# Mutating a nanobody against an EfeO-type cupredoxin-like domain

The target is an EfeO-type cupredoxin-like domain-containing protein from the Bacteroidota/Chlorobiota group.

Target sequence: MTPEDGAGHGVTMQDGVQVVEITAGASGYEPGQITLQAGVPARLIFTRTTPSACLEQVMIPDFGIEATDLPMNEPVVIEFTPTEAGTFSFICGMNMQHGTLVVQS

Starting nanobody, numbered sequentially: QVQLVESGGGLVQAGGSLRLSCVVSGSIPDLYIMGWYRQAPGKQRELVAAIGSNDVTRYVDSVKGRFTISKDNAKKTVYLQMNSLKPEDTADYFCNLEDIYNLDNQVWGQGTQVTVSS

Here is the predicted structure of the unmutated complex.
Amino acid sequence: MTPEDGAGHGVTMQDGVQVVEITAGASGYEPGQITLQAGVPARLIFTRTTPSACLEQVMIPDFGIEATDLPMNEPVVIEFTPTEAGTFSFICGMNMQHGTLVVQS
Amino acid sequence: QVQLVESGGGLVQAGGSLRLSCVVSGSIPDLYIMGWYRQAPGKQRELVAAIGSNDVTRYVDSVKGRFTISKDNAKKTVYLQMNSLKPEDTADYFCNLEDIYNLDNQVWGQGTQVTVSS
């Protein structure tokens, strides 16, 4: 698979890891949809840029990532290997802001 | 314009209780989070508790089990019931409204002082 096939902007491969930078800002998550390859380690780097009780935490329940604090303007790294293809969500701590995680075989 | 007016602050002995109220005037967005924040002298403003339009609540660890956030949609009011108060709870308490689709334009009240004496 070429690096840009089916992937959203901002996904890069670094030493066999799918690296994505995500801003939690005034309009929610940007990018709001991320496409990853199944079976390949992922590194999601969240940076919160706006005050929000919801965006102070992020969760990825389908991959066992529990509420993780996002301090203002500080990058936070979340790593996991998506093992199953499908459509999943990353969500804020109060389930009011959502992003989409698409995992392809 | 949306305005927030807090009330219910005051001086209370440690172990006591207070109930803060935040009344919203104007139109409330369909999807929102309302919260209570506090700021002690020399410290940054910090979240205390929040409640979403979806009724999901969040509390910081230092107040869990002691504070309860609730809302009354008919009265356009959000409450913070504060029990088992400690001197470290002493702060200005601020009500906040965030519109899920416009997070940069959050609305804040003027604050209400809570002082907990030992």
């Amino acid at each position: 698979m070429t690096p840009e096939d089916g992937a959203g902007h901002g996904v890069t491969m670094q030493d066999g890891v799918q690296v994505v930078e995500i801003t939690a800002g005034a309009s929610g998550y940007e990018p709001g949809q991320i496409t990853l390859q199944a079976g390949v380690p992922a590194r999601l780097i969240f940076t919160r840029t706006t005050p929000s009780a919801c965006l102070e935490q992020v969760m990825i329940p389908d991959f066992g990532i529990e509420a993780t604090d996002l301090p203002m303007n500080e990058p936070v790294v979340i790593e996991f290997t998506p093992t199953e293809a499908g459509t999943f969500s990353f969500i804020c701590g109060m389930n009011m802001q959502h992003g989409t995680l698409v995992v392809q075989s | 314009q949306v305005q927030l007016v807090e009330s219910g602050g005051g001086l209370v002995q440690a172990g006591g209780s207070l109930r803060l109220s935040c009344v919203v005037s104007g139109s409330i967005p369909d999807l929102y989070i309302m919260g209570w924040y506090r700021q002690a002298p020399g410290k940054q403003r910090e979240l205390v508790a929040a409640i979403g339009s979806n009724d999901v609540t969040r509390y910081v660890d230092s107040v869990k089990g002691r504070f309860t956030i609730s809302k009354d949609n008919a009265k356009k009011t959000v409450y913070l019931q504060m029990n088992s108060l400690k001197p470290e709870d002493t702060a200005d308490y601020f009500c906040n409204l965030e519109d899920i689709y416009n997070l940069d334009n959050q609305v804040w009240g003027q604050g209400t002082q809570v002082t907990v004496s030992s």

All structures and binding outcomes here are computed predictions, not laboratory measurements.

## p.Ala50Pro

The binder's Ala50, in CDR2, rests against target Met94. Proline here appears inconsequential for predicted binding. Its ring also reaches target Ala53, evidently to little effect, and the starting design remains the parent sequence.

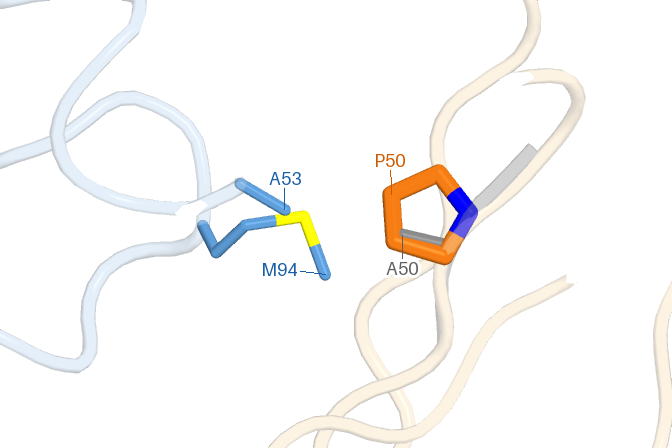
p.Ala50Pro beside target Ala53 and Met94, with the old side chain gray, the new one orange and target residues blue. In every panel, a dashed line is a polar contact in that particular model; only those that persist from model to model count as bonds in the text.

## p.Tyr32Ala, p.Ala50Gly and p.Asn54Arg

Binder Tyr32 grazes target Met96 and Ala50 meets Met94, while Asn54 hydrogen-bonds to the Met94 backbone and leans on Met96. The takeaway for this mutant: predicted binding deteriorates. Arg54 finds no lasting partner and Gly50 hardly reaches the target, so lost contact around the methionines may be responsible. The mutant is dropped.

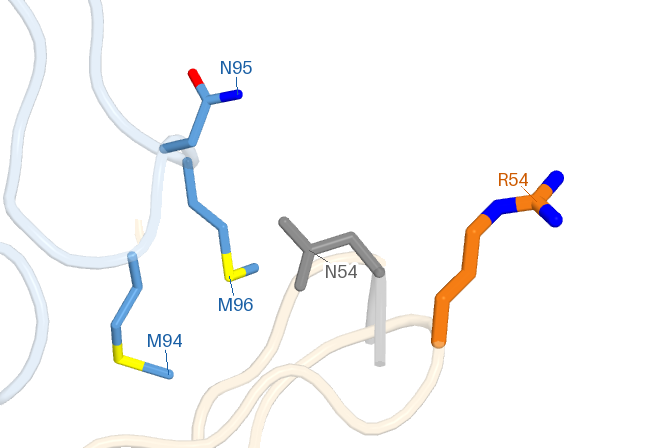
p.Asn54Arg near target Met94, Asn95 and Met96.

## p.Leu31Arg, p.Ile33Leu and p.Val56Phe

In CDR1, Leu31 touches target Met96 and Ile33 spans Cys54, Met94 and Met96; CDR2's Val56 touches Met94. With these mutations, the binder's modelled hold loosens. Arg31 gains a hydrogen bond to the Met96 backbone and Phe56 reaches Asn95, but Leu33 trades Met96 for Ala53. The reshaped hydrophobic surface may fit less well, and the parent sequence stays.

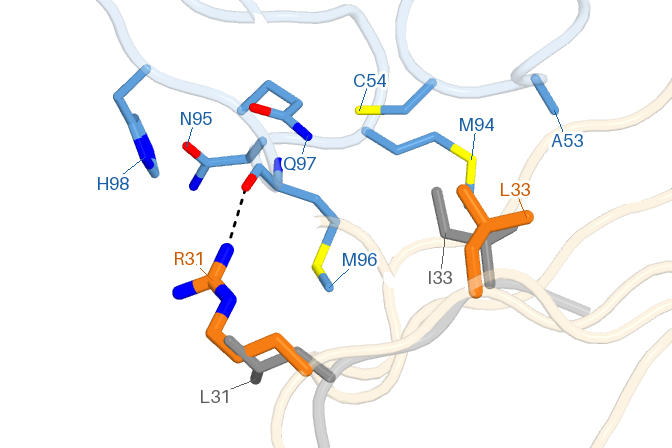
p.Ile33Leu and p.Leu31Arg around target Ala53, Cys54, Met94 and Met96.

## p.Leu31Arg and p.Ile100Gln

Binder Leu31 and CDR3's Ile100 both lie against target Met96, and the Ile100 backbone bonds to Gln97. The computed verdict is that this pair stabilizes binding. Both new residues keep those contacts and add hydrogen bonds, Arg31 to the Met96 backbone and Gln100 to Gln97. Long side chains with polar tips probably suit this mixed surface. The mutant becomes the parent sequence.

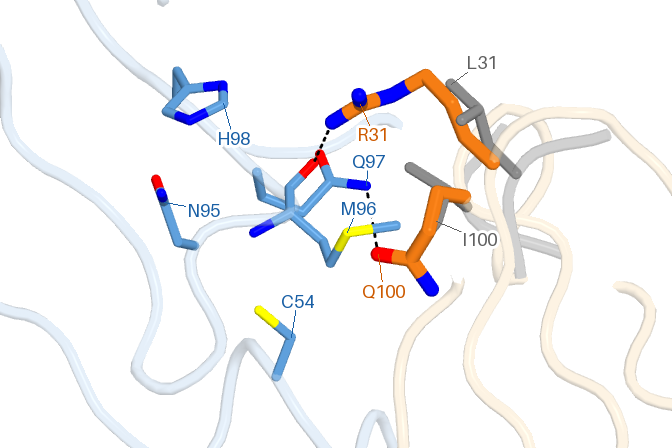
p.Ile100Gln and p.Leu31Arg beside target Met96 and Gln97.

## p.Gln100Arg

Binder Gln100 touches target Met96 and bonds to Gln97 through both backbone and side chain. Assessed by prediction, the mutant underperforms the parent sequence. Arg100 gives up the side-chain bond to Gln97 and bonds to the Met96 backbone, while binder Arg31 loses its contacts there. The two arginines may compete for one spot. Gln100 stays.

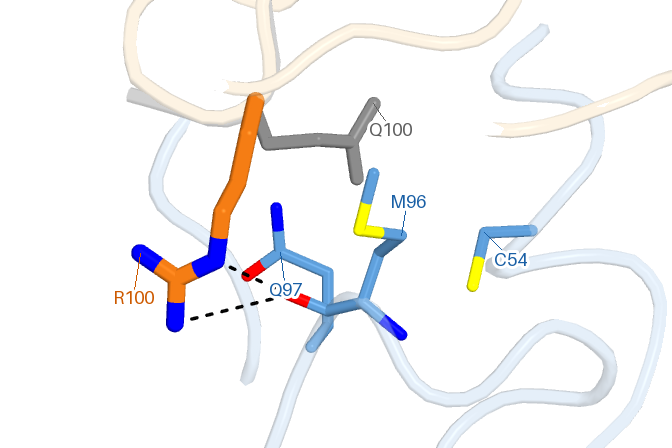
p.Gln100Arg among target Cys54, Met96 and Gln97.

## p.Ala50Leu

Binder Ala50 contacts only Met94 on the target. With leucine, the modelled association seems to improve. Leu50 reaches target Ala53 too, although binder Arg58 and Gln106 each lose a hydrogen bond. Proline also reached Ala53, so leucine's advantage may lie in filling the space more fully. It joins the parent sequence.

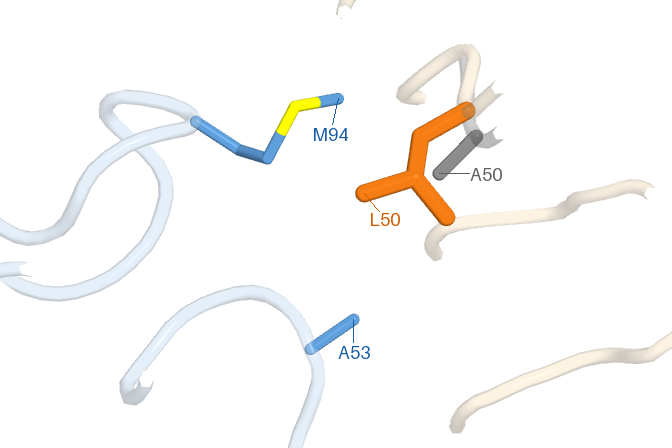
p.Ala50Leu between target Ala53 and Met94.

## p.Val56Ala and p.Arg58Thr

Both CDR2 residues touch target Met94, and Arg58 also contacts Gln57 and forms a salt bridge with Glu56. The pair appears strongly detrimental to predicted binding. The shorter replacements only skim Met94, and the salt bridge disappears. Uncovering the methionine from two positions at once plausibly contributes. Neither mutation is kept.

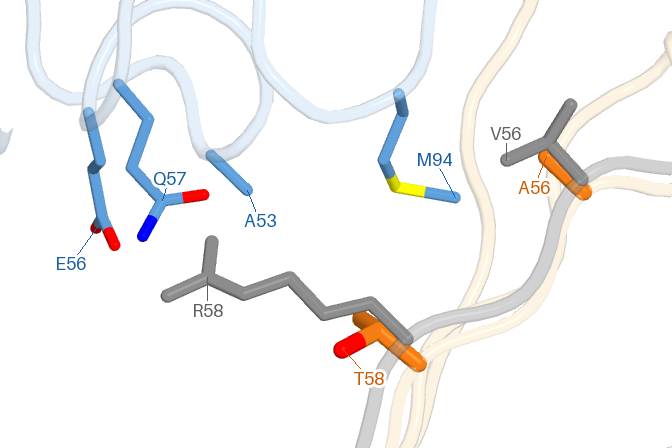
p.Arg58Thr and p.Val56Ala near target Glu56, Gln57 and Met94.

## p.Leu103Thr

CDR3's Leu103 nestles among target Ala26, Ser52, Leu55 and Gln97, its backbone bonding to Ala26 and Thr50. Here the takeaway is that predicted binding holds steady. Thr103 sheds most of that packing, but its hydroxyl bonds to Thr50 and the Ala26 backbone. Polar gains seem to offset hydrophobic losses, and the parent sequence retains leucine.

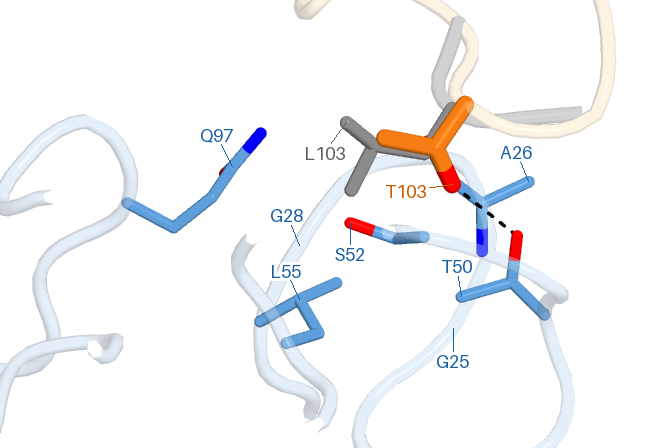
p.Leu103Thr among target Ala26, Thr50, Ser52 and Leu55.

## p.Leu50Asn and p.Gln100His

Binder Leu50 covers target Ala53 and Met94, while Gln100 engages Met96 and Gln97. With these mutations, the computed hold loosens sharply. His100 preserves the glutamine's contacts and adds Cys54, whereas Asn50 loses Ala53. A polar amide in a hydrophobic spot is a plausible cause, though histidine cannot be cleared. Both are discarded.

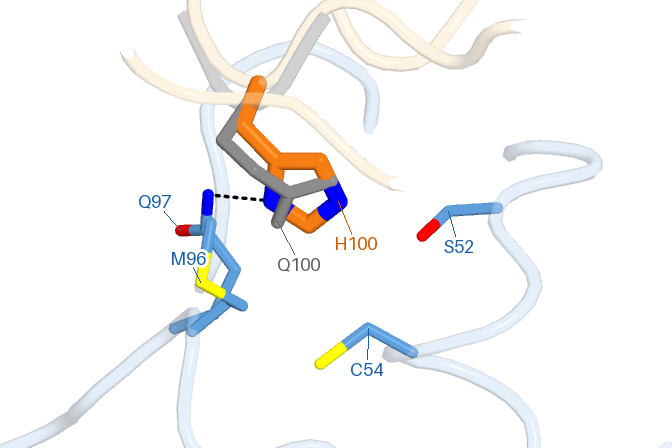
p.Gln100His beside target Cys54, Met96 and Gln97.

## p.Val56Ile

Binder Val56 sits against target Met94. The predicted verdict on isoleucine is neutral for binding. Its extra carbon finds no new partner, suggesting that valine already supplies enough cover. Val56 remains.

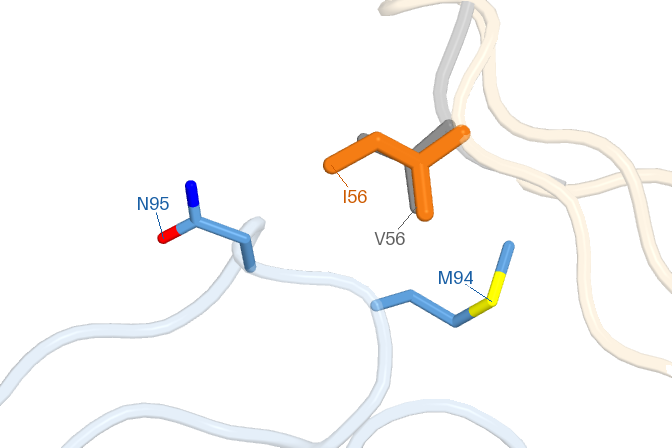
p.Val56Ile next to target Met94 and Asn95.

## p.Leu50Ala, p.Leu103Thr and p.Gln106His

Binder Leu50 touches target Ala53 and Met94, Leu103 lies between Ala26 and the Thr50 loop, and CDR3's Gln106 brushes Pro51 and Ser52. In the model, this mutant outperforms the parent sequence and replaces it.

His106 rests against target Pro51 and bonds to its backbone, while Thr103 bonds to Ala26 and Thr50. With alanine back at binder position 50, Ile33 reaches target Ala53 and Arg58 regains its bond to that residue's backbone. Histidine is an appealing explanation, since threonine alone was neutral, but the mutations may depend on one another.

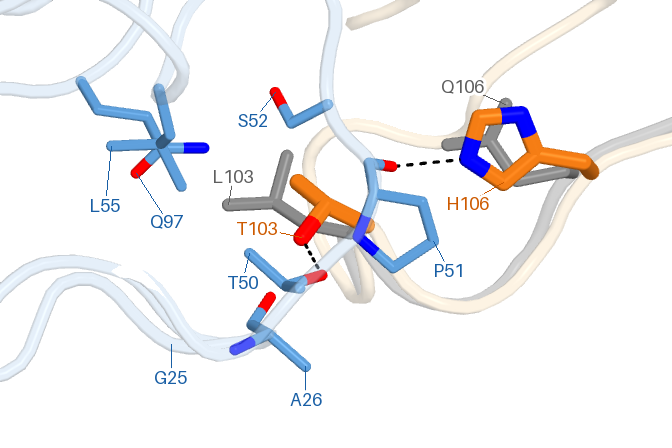
p.Leu103Thr and p.Gln106His near target Ala26, Thr50, Pro51 and Ser52.

## p.Arg31Trp and p.Arg58Ser

Binder Arg31 bonds to the target's Met96 backbone; Arg58 bonds to the Ala53 backbone, pairs with Glu56 and touches Met94. With both replaced, the predicted association seems to hold. Trp31 lies against Met96 and Gln97, Ser58 retains Met94, and binder Leu47 reaches Ala53. Either the new packing compensates or the salt bridge matters less than it seems. The parent sequence is unchanged.

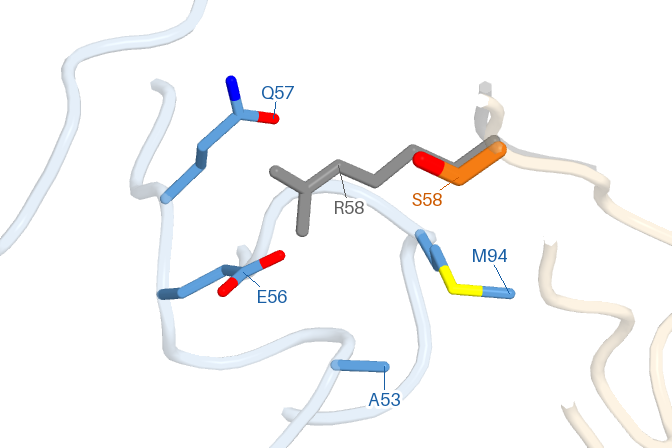
p.Arg58Ser near target Ala53, Glu56 and Met94.

## p.Ala50Met, p.Arg58Tyr and p.Tyr101Asn

Binder Ala50 and Arg58 share target Met94, with Arg58 also holding Ala53 and Glu56; CDR3's Tyr101 skims Ala26 and Ser27. The trio appears highly detrimental to modelled binding. Met50 reaches Ala53 and Asn101 stays peripheral, but Tyr58 loses the arginine's polar bonds and scarcely meets Met94. Two bulky neighbors may fit poorly together. None is carried forward.

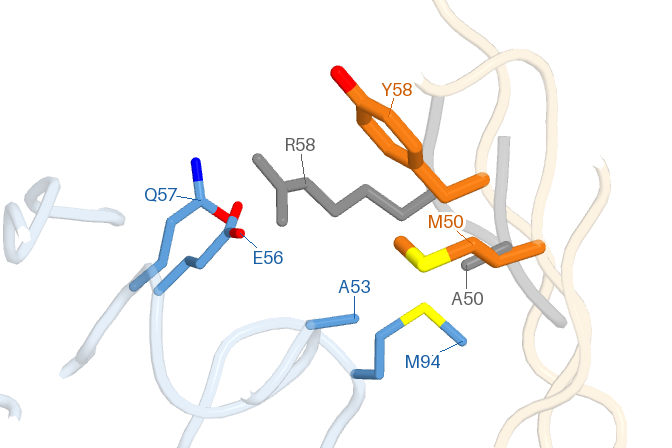
p.Arg58Tyr and p.Ala50Met around target Ala53, Glu56 and Met94.

## p.Glu98Met and p.Gln100Thr

CDR3's Glu98 hydrogen-bonds to target Ser52 and the Ala53 backbone, while Gln100 bonds to Gln97. The takeaway: computed binding deteriorates greatly. Met98 touches Pro51 and Ser52 without either bond, and Thr100 keeps only its backbone bond to Gln97. Losing polar anchors at both sites probably explains the decline, and the mutant is set aside.

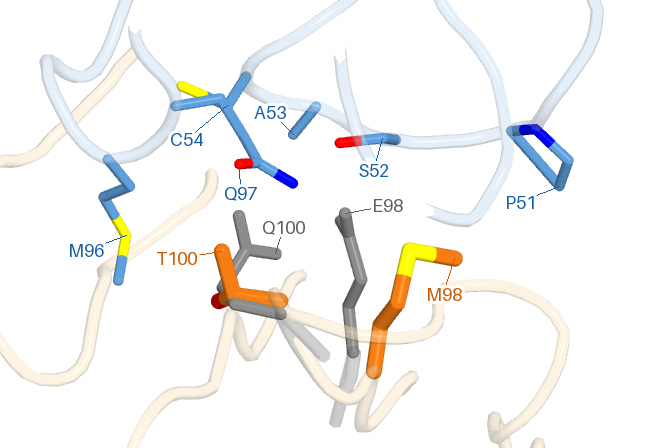
p.Gln100Thr and p.Glu98Met near target Ser52, Ala53, Met96 and Gln97.

## p.Asn102Tyr

CDR3's Asn102 makes only glancing contact with target Ala26. With tyrosine, the predicted hold is essentially unchanged. The ring settles against Ala26, but this contact seems too peripheral to matter. Asn102 stays.

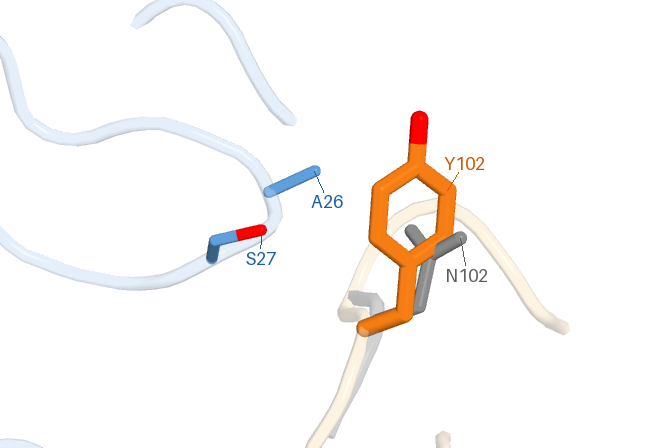
p.Asn102Tyr beside target Ala26 and Ser27.

## p.Tyr32Arg and p.Glu98Met

Binder Tyr32 grazes target Met96, and Glu98 ties down Ser52 and Ala53. The modelled verdict is strongly destabilizing for binding. The nanobody shifts position: Met98 now meets target Met96, Arg32 makes only faint contacts, and binder Asn54 loses its bonds to the Met94 and Asn95 backbone. Glutamate may help set the binder's orientation, although Arg32 could also drive the shift. Both mutations are dropped.

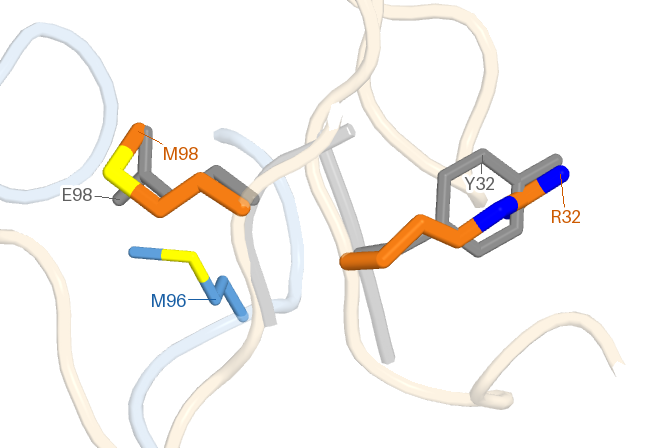
p.Glu98Met and p.Tyr32Arg near target Met96, with the old binder laid onto the new pose.

## p.Ile51Met, p.Arg58Asn and p.Glu98Gln

CDR2's Ile51 skims target Met94, Arg58 engages Ala53, Glu56 and Met94, and Glu98 bonds to Ser52 and Ala53. This mutant is predicted to fall far short of the parent sequence, which stays. Met51 remains marginal, Asn58 keeps only Met94, and Gln98 holds Ala53 but loses Ser52. An amide may be a poor substitute for the carboxylate, though the lost salt bridge clouds that reading.

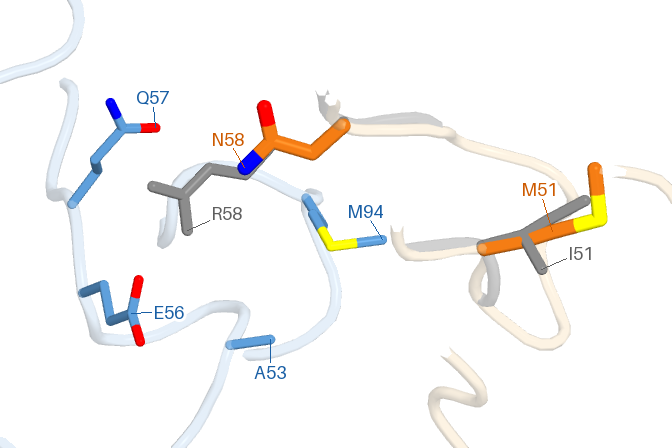
p.Arg58Asn and p.Ile51Met near target Ala53, Glu56 and Met94.

## p.Arg31Met

Binder Arg31 donates a hydrogen bond to the target's Met96 backbone. With methionine, the computed association seems to hold. Met31 only brushes Met96, so that bond is apparently dispensable, hinting that Gln100 mattered more in their joint gain. The parent sequence keeps arginine.

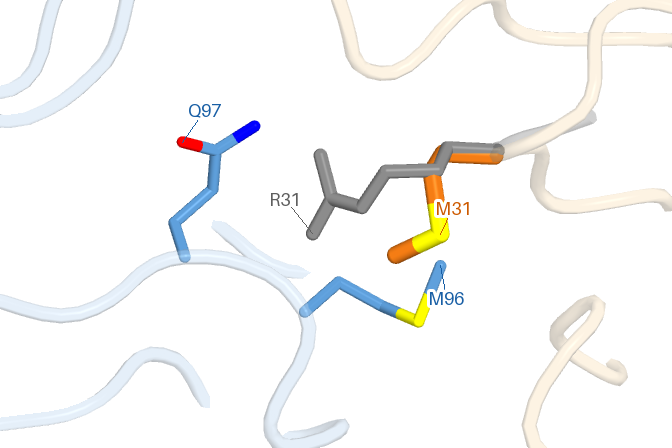
p.Arg31Met beside target Met96 and Gln97.

## p.Glu98Leu

Binder Glu98 accepts hydrogen bonds from target Ser52 and the Ala53 backbone. Leucine appears severely detrimental to predicted binding. It still touches Ser52 but forms neither bond, and binder Gln100 loses its side-chain bond to target Gln97. This single mutation isolates position 98, suggesting that packing cannot replace the carboxylate's bonds. Glu98 is retained.

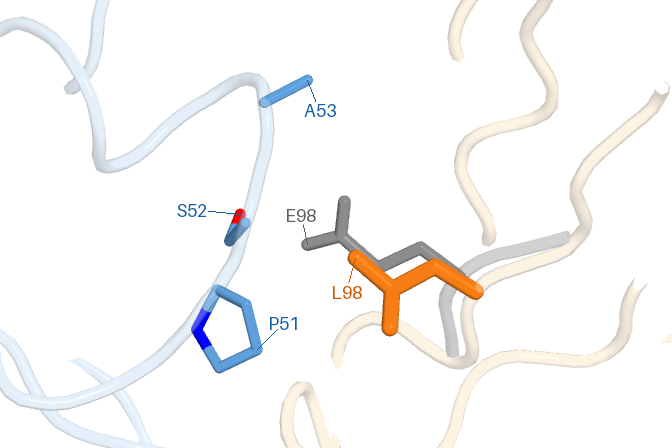
p.Glu98Leu near target Pro51, Ser52 and Ala53.

## The final nanobody and what the target wants

The best design carries p.Leu31Arg, p.Ile100Gln, p.Leu103Thr and p.Gln106His. It is predicted to bind far better than the starting nanobody, with a confidently modelled interface.

Final sequence: QVQLVESGGGLVQAGGSLRLSCVVSGSIPDRYIMGWYRQAPGKQRELVAAIGSNDVTRYVDSVKGRFTISKDNAKKTVYLQMNSLKPEDTADYFCNLEDQYNTDNHVWGQGTQVTVSS

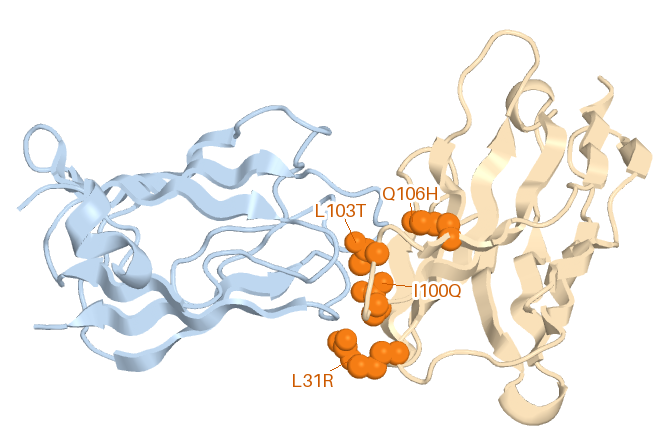
The final complex, with the target pale blue, the binder pale orange and side chains that differ from the start as orange spheres.

The predictions most clearly favor glutamate at binder position 98, facing target Ser52 and Ala53; every mutant lacking it fares far worse. They also favor Gln100 beside target Met96 and Gln97, and the combination of Thr103 and His106 along target Ala26, Thr50 and Pro51.

Around target Met94 and Met96, they favor hydrophobic cover from binder Ile33, alanine or leucine at 50, and valine or isoleucine at 56, with Asn54 bonding to the target backbone. Binder Arg58 complements target Glu56, though serine is tolerated alongside Trp31. Binder positions 31 and 102 look permissive.

The predictions argue against a hydrophobic residue at binder position 98, arginine at 100 next to Arg31, and combinations that strip packing from target Met94 or put a polar residue at binder position 50.